# Mutating a minibinder against a PTS sugar transporter subunit IIA

The target is PTS sugar transporter subunit IIA from Lactobacillales.

Target sequence: MIDSDVIHKEIIFLNKELDNKISIVDYILEEAKKNNLISVKDDLKKAVLEREEQISTSIGFDIAMPHGKSDTVLQPFVAFLRTKEGIYWDKDSDETVRMIFLIAVPSENKDNMHLKFISEISKKLLDDEFRQKLLTEENENEVYKLLQSIKQK

Starting minibinder: MSEEEEKIILAKYDLFDAEDFLRFILDILAENVDEDDPEAAEFLRRVRELVEERERRRRRRRR

Backbone model:
């Protein structure tokens, strides 16, 4: 309904010492609950992890995009978390992930913001300079600005 | 990629369908890559390889 900003500074996390998929998802969703983006953590956590079990959302180049929908999501959002060290997102992969975009929508989401966000971030991920800025920027406000810039044109 | 092409891609996929998520990303990358940019081309190639591998693995683990 509304042109809400799905990027929230309160769910941008840098250099977290988390080393596995489940703890990362749990951390992000606990913080989203604290910020009134979801009403119940465990429902969305289950949806995200069950989706991840079907086909991993890692896409290479240190990036994973876990996502889910649930009646407990109060408004659509995208969280960004960068780990301090590369972590093994999948048991079967030799590649690591450092950047996690968690995308959440309500079950009856009339706005395709998640599709538009994934489209726009995918276009920006083609740009090595953009990827390097996300990997190295240490200021949360600057990461917020980078992610906000995705929605411009 | 034009807005009309993007709308077609957006209408084609249900992102909460596991196979559609990776295919959606691959389609967006393929429609937007500058093939004269070797880093962008490599990014696309890597994602395509991952998508194909993931789809093979899922067929073997059918439930």
């Amino acid at each position: 309904m509304i042109d809400s900003d799905v990027i929230h500074k309160e769910i941008i996390f840098l250099n977290k010492e988390l080393d596995n998929k489940i703890s990362i998802v749990d951390y992000i969703l606990e913080e989203a609950k604290k910020n009134n983006l979801i009403s119940v953590k465990d429902d969305l956590k289950k949806a995200v992890l069950e989706r991840e079990e079907q086909i991993s959302t890692s896409i290479g180049f240190d990036i994973a995009m876990p996502h889910g929908k649930s009646d407990t999501v109060l408004q659509p959002f995208v969280a960004f978390l960068r780990t301090k060290e590369g972590i093994y997102w999948d048991k079967d992969s030799d590649e690591t992930v450092r950047m996690i975009f968690l995308i959440a929508v309500p079950s009856e989401n009339k706005d395709n913001m998640h599709l538009k966000f994934i489209s726009e971030i995918s276009k920006k991920l083609l740009d090595d300079e953009f990827r390097q800025k996300l990997l190295t920027e240490e200021n949360e406000n600057e990461v917020y600005k980078l992610l906000q810039s995705i929605k411009q044109k | 990629m034009s807005e009309e092409e993007e709308k077609i891609i957006l209408a084609k996929y249900d992102l909460f369908d596991a196979e559609d998520f990776l295919r959606f990303i691959l389609d967006i990358l393929a429609e937007n890559v500058d093939e004269d940019d070797p880093e962008a081309a490599e990014f696309l190639r890597r994602v395509r390889e991952l998508v194909e591998e993931r789809e093979r693995r899922r067929r073997r683990r059918r439930r």

All structures and outcomes here are computed predictions, not laboratory measurements.

## 1. Position 18

What does mutating the binder's A to P at position 18, in helix 2, do? Binding is expected to stay about the same. Proline still rests against the target's R51, Q54 and I55, though the backbone hydrogen bond to R51 disappears. The starting design remains the parent sequence, the best so far, which each variant is built from and compared with until something improves on it.

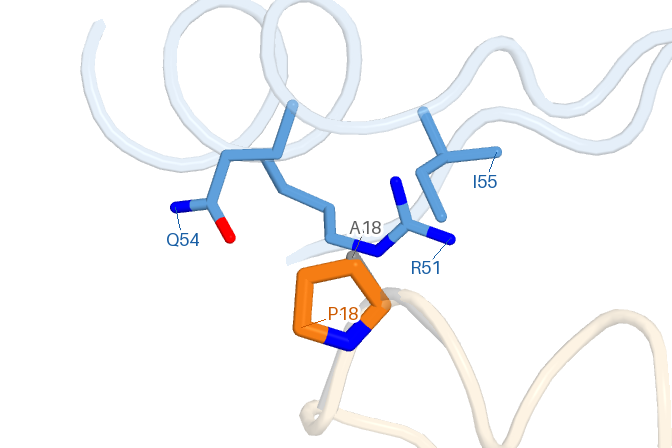
A to P at position 18 beside target R51, Q54 and I55, with the old side chain gray, the new one orange and target residues blue. In every panel, a dashed line is a polar contact in that particular model; the text follows the consensus of the predictions, so the two can differ.

## 2. Positions 6, 16 and 22

What happens with E to M at position 6, F to A at position 16 and L to I at position 22 together? This variant is expected to be a much weaker binder, and it has no reliable placement on the target. In the parent sequence, E6 bonds to the target's S119 and K123, loop residue F16 lies against H67, G68, K69, V105 and H114, and L22 touches I55. No single mutation can be blamed.

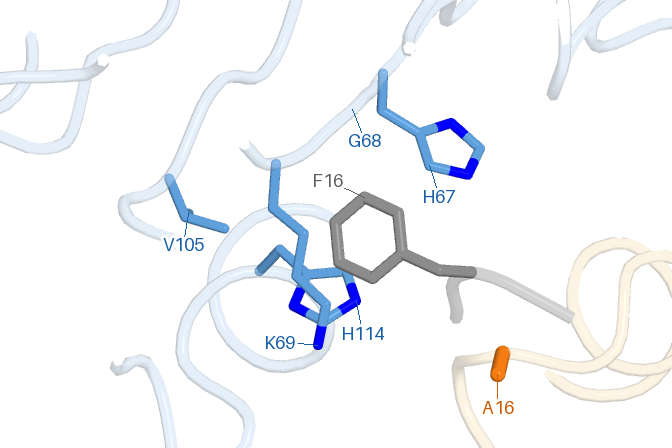
F to A at position 16, with target H67, G68, K69, V105 and H114.

## 3. Position 28

Does I to V at position 28, in helix 2, matter? Predicted binding hardly moves. The shorter branched side chain keeps its contact with the target's S119 and S122 and also meets K123, so the missing carbon seems dispensable.

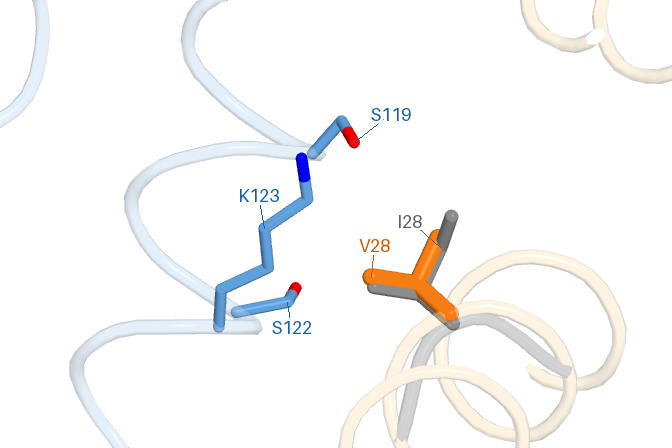
I to V at position 28, with target S119, S122 and K123.

## 4. Positions 18, 21 and 39

How do A to Y at position 18, F to Y at position 21 and E to H at position 39 combine? The expected result is a binder of similar strength. Y18 loses the target's R51, while Y21 trades M65 for I59 and hydrogen bonds to the T57 backbone. H39 removes a negative charge beside the target's D128, but binder L15 loses its backbone bond to H67. Gains and losses may cancel.

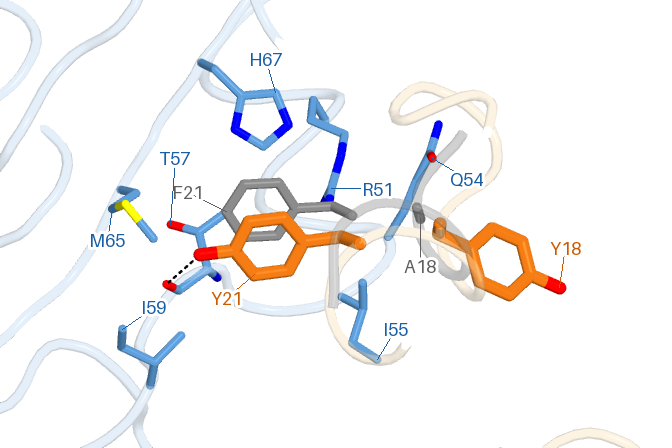
F to Y at position 21 and A to Y at position 18, with target R51, Q54, I55, T57, I59, M65 and H67.

## 5. Positions 6, 21 and 22

What about E to N at position 6, F to S at position 21 and L to I at position 22? Predicted strength is essentially unchanged. N6 only grazes the target's K123, and I22 touches I55 and T57. S21 exchanges the ring's packing for hydrogen bonds to the target's R51 and H67, which may compensate. Isoleucine at 22, also present in variant 2, is tolerated in this company.

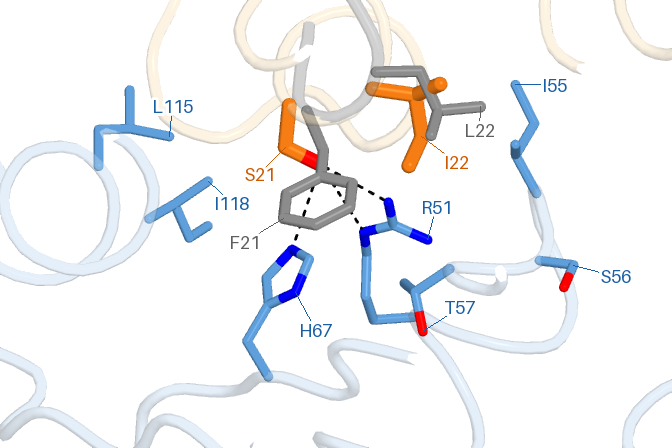
F to S at position 21 and L to I at position 22, with target residues including R51, I55, T57 and H67.

## 6. Position 22

How does L to V at position 22, in helix 2, fare? It is expected to give a weaker binder. Leucine packs against the target's I55, which valine scarcely reaches, and binder R54 loses I55 too. Since the isoleucine of variant 5 keeps this contact, side-chain length probably matters more here than branching.

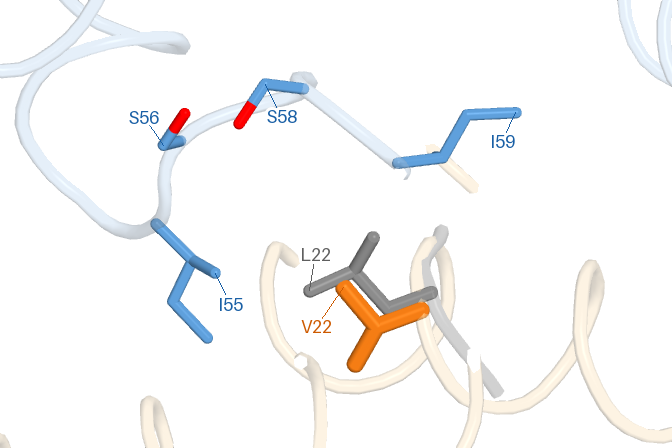
L to V at position 22, with target I55, S56, S58 and I59.

## 7. Position 42

What follows from E to D at position 42, in helix 3? No real change in binding is predicted. Both acids only brush the target's F61, so shortening the side chain disturbs little. Binder V47 gains contact with F61, without evident benefit.

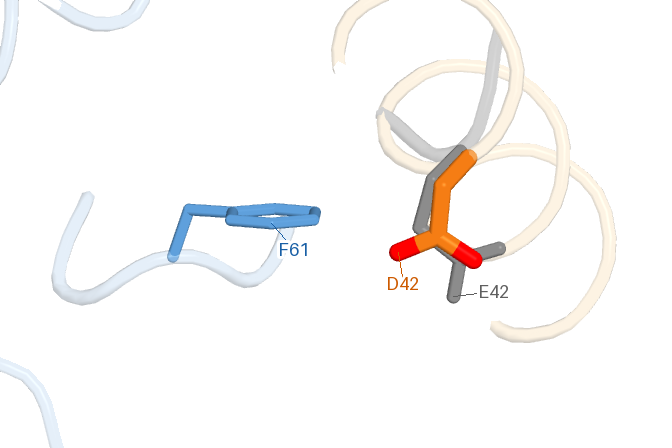
E to D at position 42, with target F61.

## 8. Position 43

What is the effect of F to L at position 43, in helix 3? A weaker binder is expected. The phenyl ring spans the target's F61, L125, L126 and R131, whereas leucine reaches only F61. Binder V33, E39 and R46 also lose contacts, suggesting that the ring helps seat the surrounding structure on this largely hydrophobic patch.

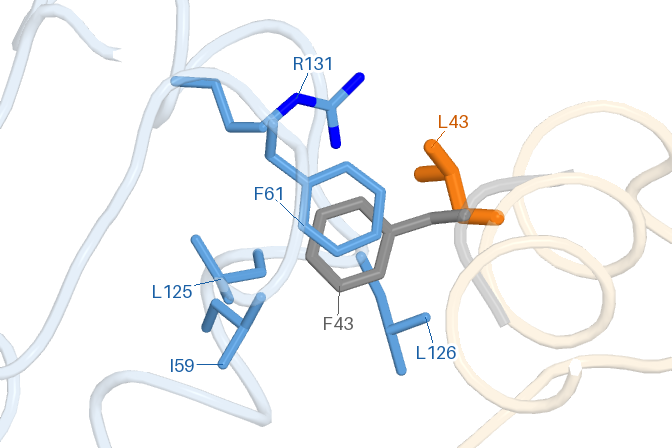
F to L at position 43, with target I59, F61, L125, L126 and R131.

## 9. Position 29

Where does L to K at position 29, in helix 2, lead? The variant is expected to be a far weaker binder, and its position on the target becomes uncertain. The original leucine lies against the target's S122 and L126. Lysine would probably bury a charge there, giving up water without finding an acidic partner.

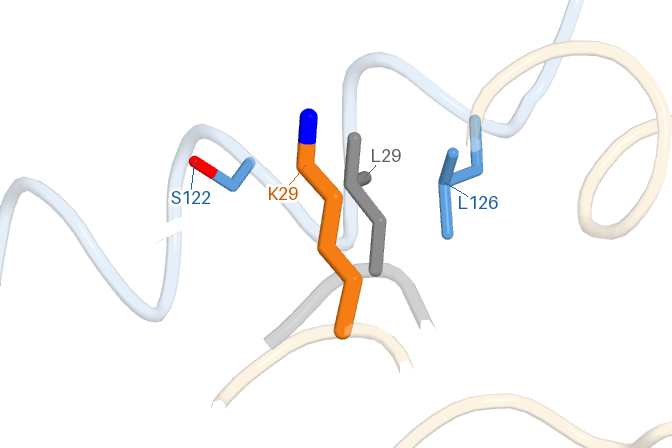
L to K at position 29, with target S122 and L126.

## 10. Position 57

Does R to G at position 57, in helix 3, change anything? Expected binding stays level. Arginine makes only glancing contact with the target's D92, and glycine makes no lasting contact at all. Opposite charges that hardly meet apparently contribute little.

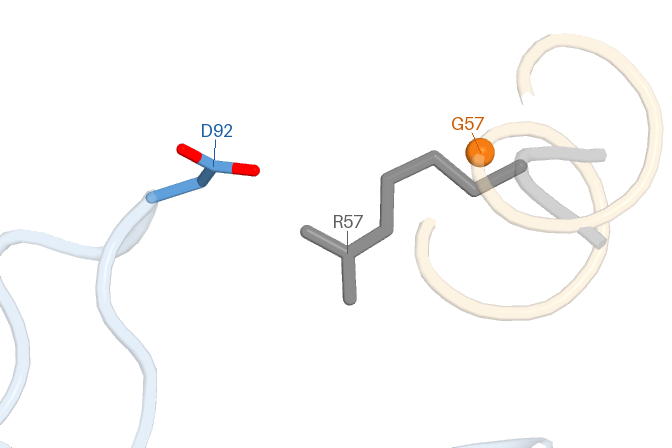
R to G at position 57, with target D92.

## 11. Position 46

How does the binder respond to R to K at position 46, in helix 3? It is expected to bind about as well as before. Lysine still lies against the target's F61 but loses the salt bridge to E95, so that ion pair appears optional.

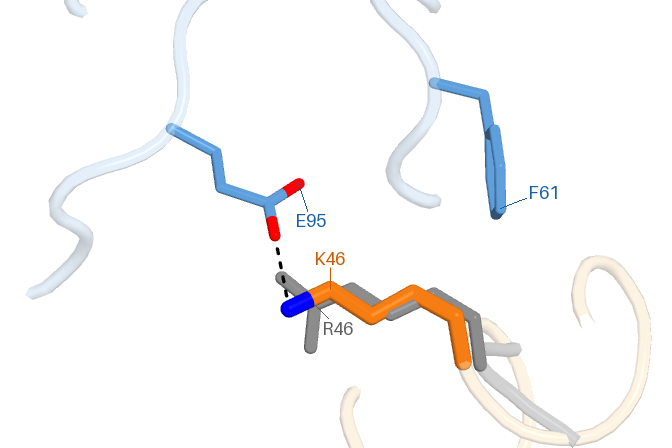
R to K at position 46, with target F61 and E95.

## 12. Position 46

And R to H at position 46? This too leaves predicted binding much the same. Histidine packs against the target's F61 and replaces the E95 salt bridge with a hydrogen bond. Arginine, lysine and histidine all cover F61, which may be this position's main job.

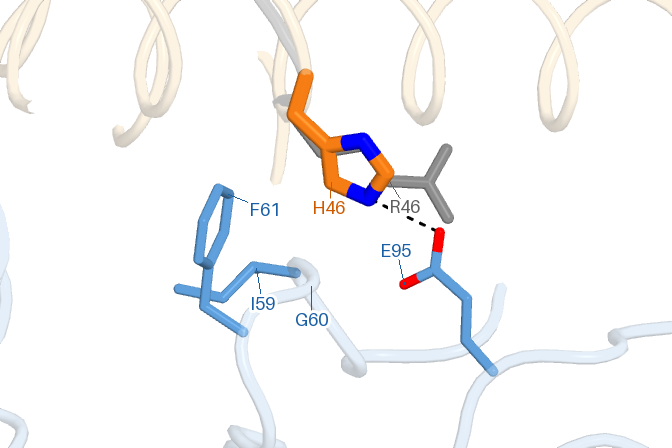
R to H at position 46, with target I59, G60, F61 and E95.

## 13. Positions 18, 29 and 42

What comes of A to P at position 18, L to V at position 29 and E to A at position 42? The combination is expected to be a stronger binder and becomes the parent sequence. P18 keeps its packing but loses the backbone bond to the target's R51. V29 gives up S122 yet retains hydrophobic contact with L126, and A42 remains marginal to F61.

Binder F21 and L22 now both reach the target's I59, hinting that helix 2 settles differently. Proline alone made no difference in variant 1, and the other mutations are not tested singly, so the credit belongs to the set.

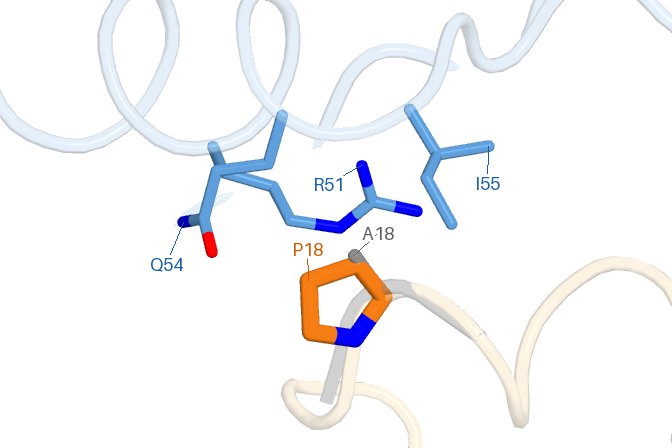
A to P at position 18, with target R51, Q54 and I55.

## 14. Position 58

What does R to Y at position 58, in helix 3, bring? Predicted binding matches that of the new parent sequence, which stays. Tyrosine keeps the target's I55 and adds Q54, but binder L22 slips off I59, perhaps offsetting the gain.

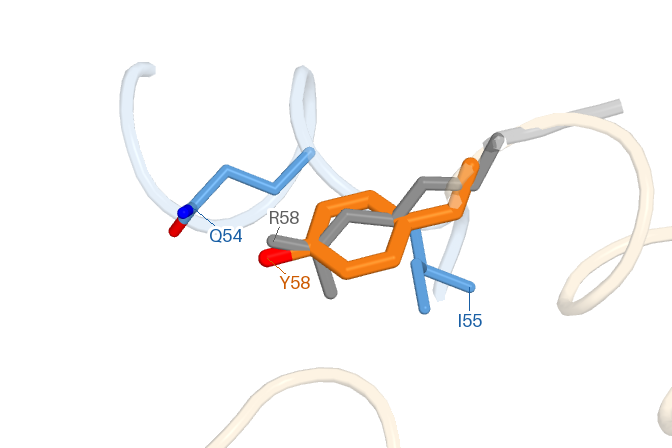
R to Y at position 58, with target Q54 and I55.

## 15. Position 16

How does F to Y at position 16, in the loop before helix 2, compare? The variant is expected to be neither stronger nor weaker. Tyrosine hydrogen bonds to the target's K69 backbone and still touches G68 and H114, but leaves H67 and V105. With binder P18, I28 and A40 also shedding contacts, the exchange looks even.

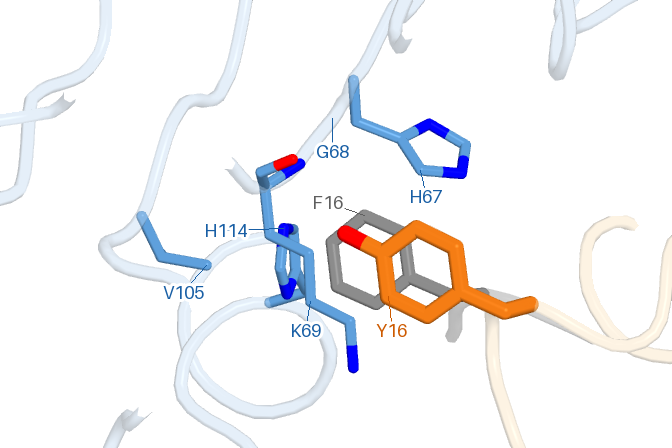
F to Y at position 16, with target H67, G68, K69, V105 and H114.

## 16. Position 43

What does F to L at position 43 do in the current parent sequence? Here the expectation is a much weaker binder. Leucine retains the target's F61, L125 and L126 but loses R131. Binder L22 leaves I59, and R54 loses its bond to the S58 backbone. These changes do not fully explain so large a drop, but both backgrounds favor the broad aromatic ring.

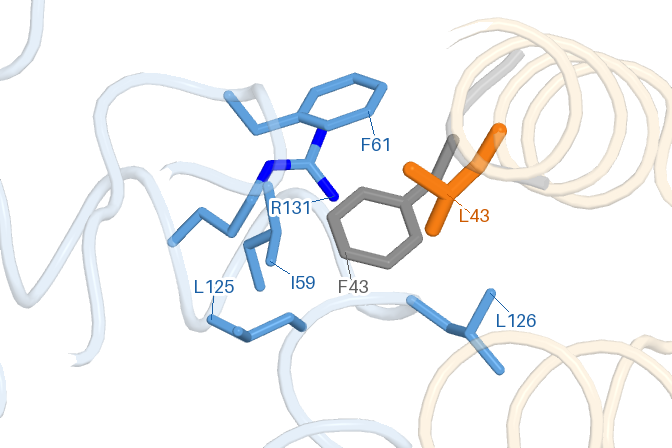
F to L at position 43, with target I59, F61, L125, L126 and R131.

## 17. Positions 15, 22 and 28

What results from L to Q at position 15, L to M at position 22 and I to F at position 28? A far weaker binder is expected, with no dependable bound arrangement. In the parent sequence, loop residue L15 nestles among the target's H67, H114, L115 and I118, L22 touches I59, and I28 meets S119, S122 and K123. Glutamine may be too polar for its site, or phenylalanine too bulky, but the three effects cannot be separated.

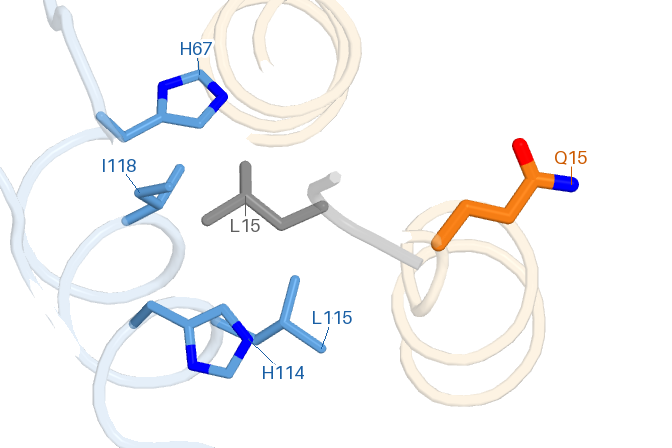
L to Q at position 15, with the variant laid onto the earlier design's pose beside target H67, H114, L115 and I118.

## 18. Position 24

What about F to L at position 24, in helix 2? This mutation is expected to make a stronger binder and is carried forward. Phenylalanine touches the target's L115, I118 and S119, while leucine keeps only I118. Binder I25 and I28 lose contacts as well, so the contacts do not explain the gain. A smaller side chain may simply fit more easily against this target helix.

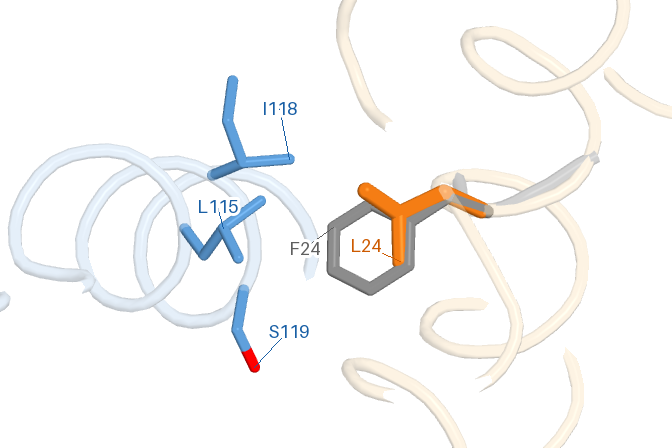
F to L at position 24, with target L115, I118 and S119.

## 19. Position 16

How does F to N at position 16 turn out? The variant is expected to be a stronger binder and becomes the parent sequence. Asparagine replaces the ring's broad packing with a hydrogen bond to the target's K69. Binder E6 and L10 gain the target's K116, and P18 forms a backbone bond to R51, although L15 loses its bond to H67 and I28 and V29 leave S122. Tyrosine also bonded to K69 without benefit, so the smaller size may matter, perhaps letting the binder reseat.

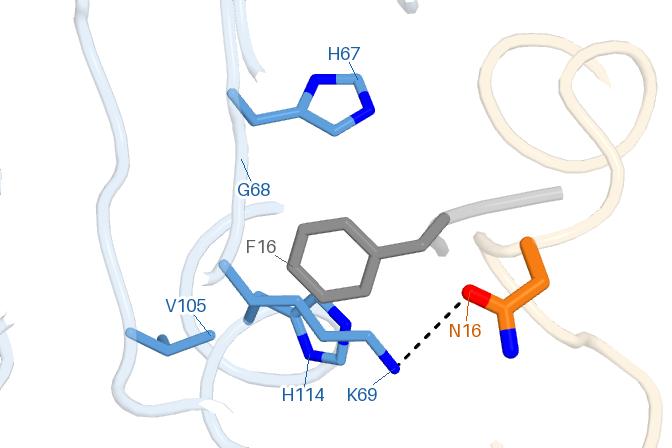
F to N at position 16, with target H67, G68, K69, V105 and H114.

## What the target wants from a binder

The best design carries N16, P18, L24, V29 and A42. It is expected to be a much stronger binder than the starting design, and its interface is modelled with confidence.

Its sequence: MSEEEEKIILAKYDLNDPEDFLRLILDIVAENVDEDDPEAAAFLRRVRELVEERERRRRRRRR

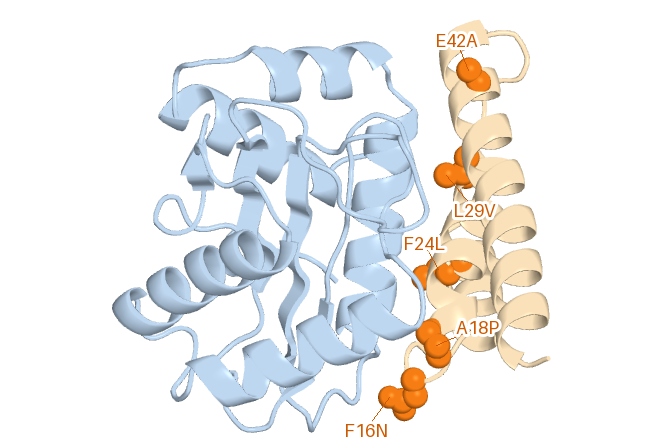
The whole final complex, with the target pale blue, the binder pale orange and side chains that differ from the start as orange spheres.

The predictions favor a hydrophobic core of well-matched side chains. The clearest preference is phenylalanine at binder position 43, against the target's F61, L125, L126 and R131. Position 29 suits leucine or valine beside the target's L126, position 22 needs enough length to reach I55 or I59, and position 24 prefers leucine to phenylalanine near I118. Binder L15 and F21 also pack around the target's I118, and R54 bonds to S56, S58 and D90, though none of these is tested alone.

Toward the edges, the predictions favor a small polar asparagine at binder position 16, facing the target's K69, and accept proline at 18. Positions 42, 46, 57 and 58 tolerate the mutations tried there. The changes to avoid are lysine at 29, valine at 22, leucine at 43 and the combinations in variants 2 and 17.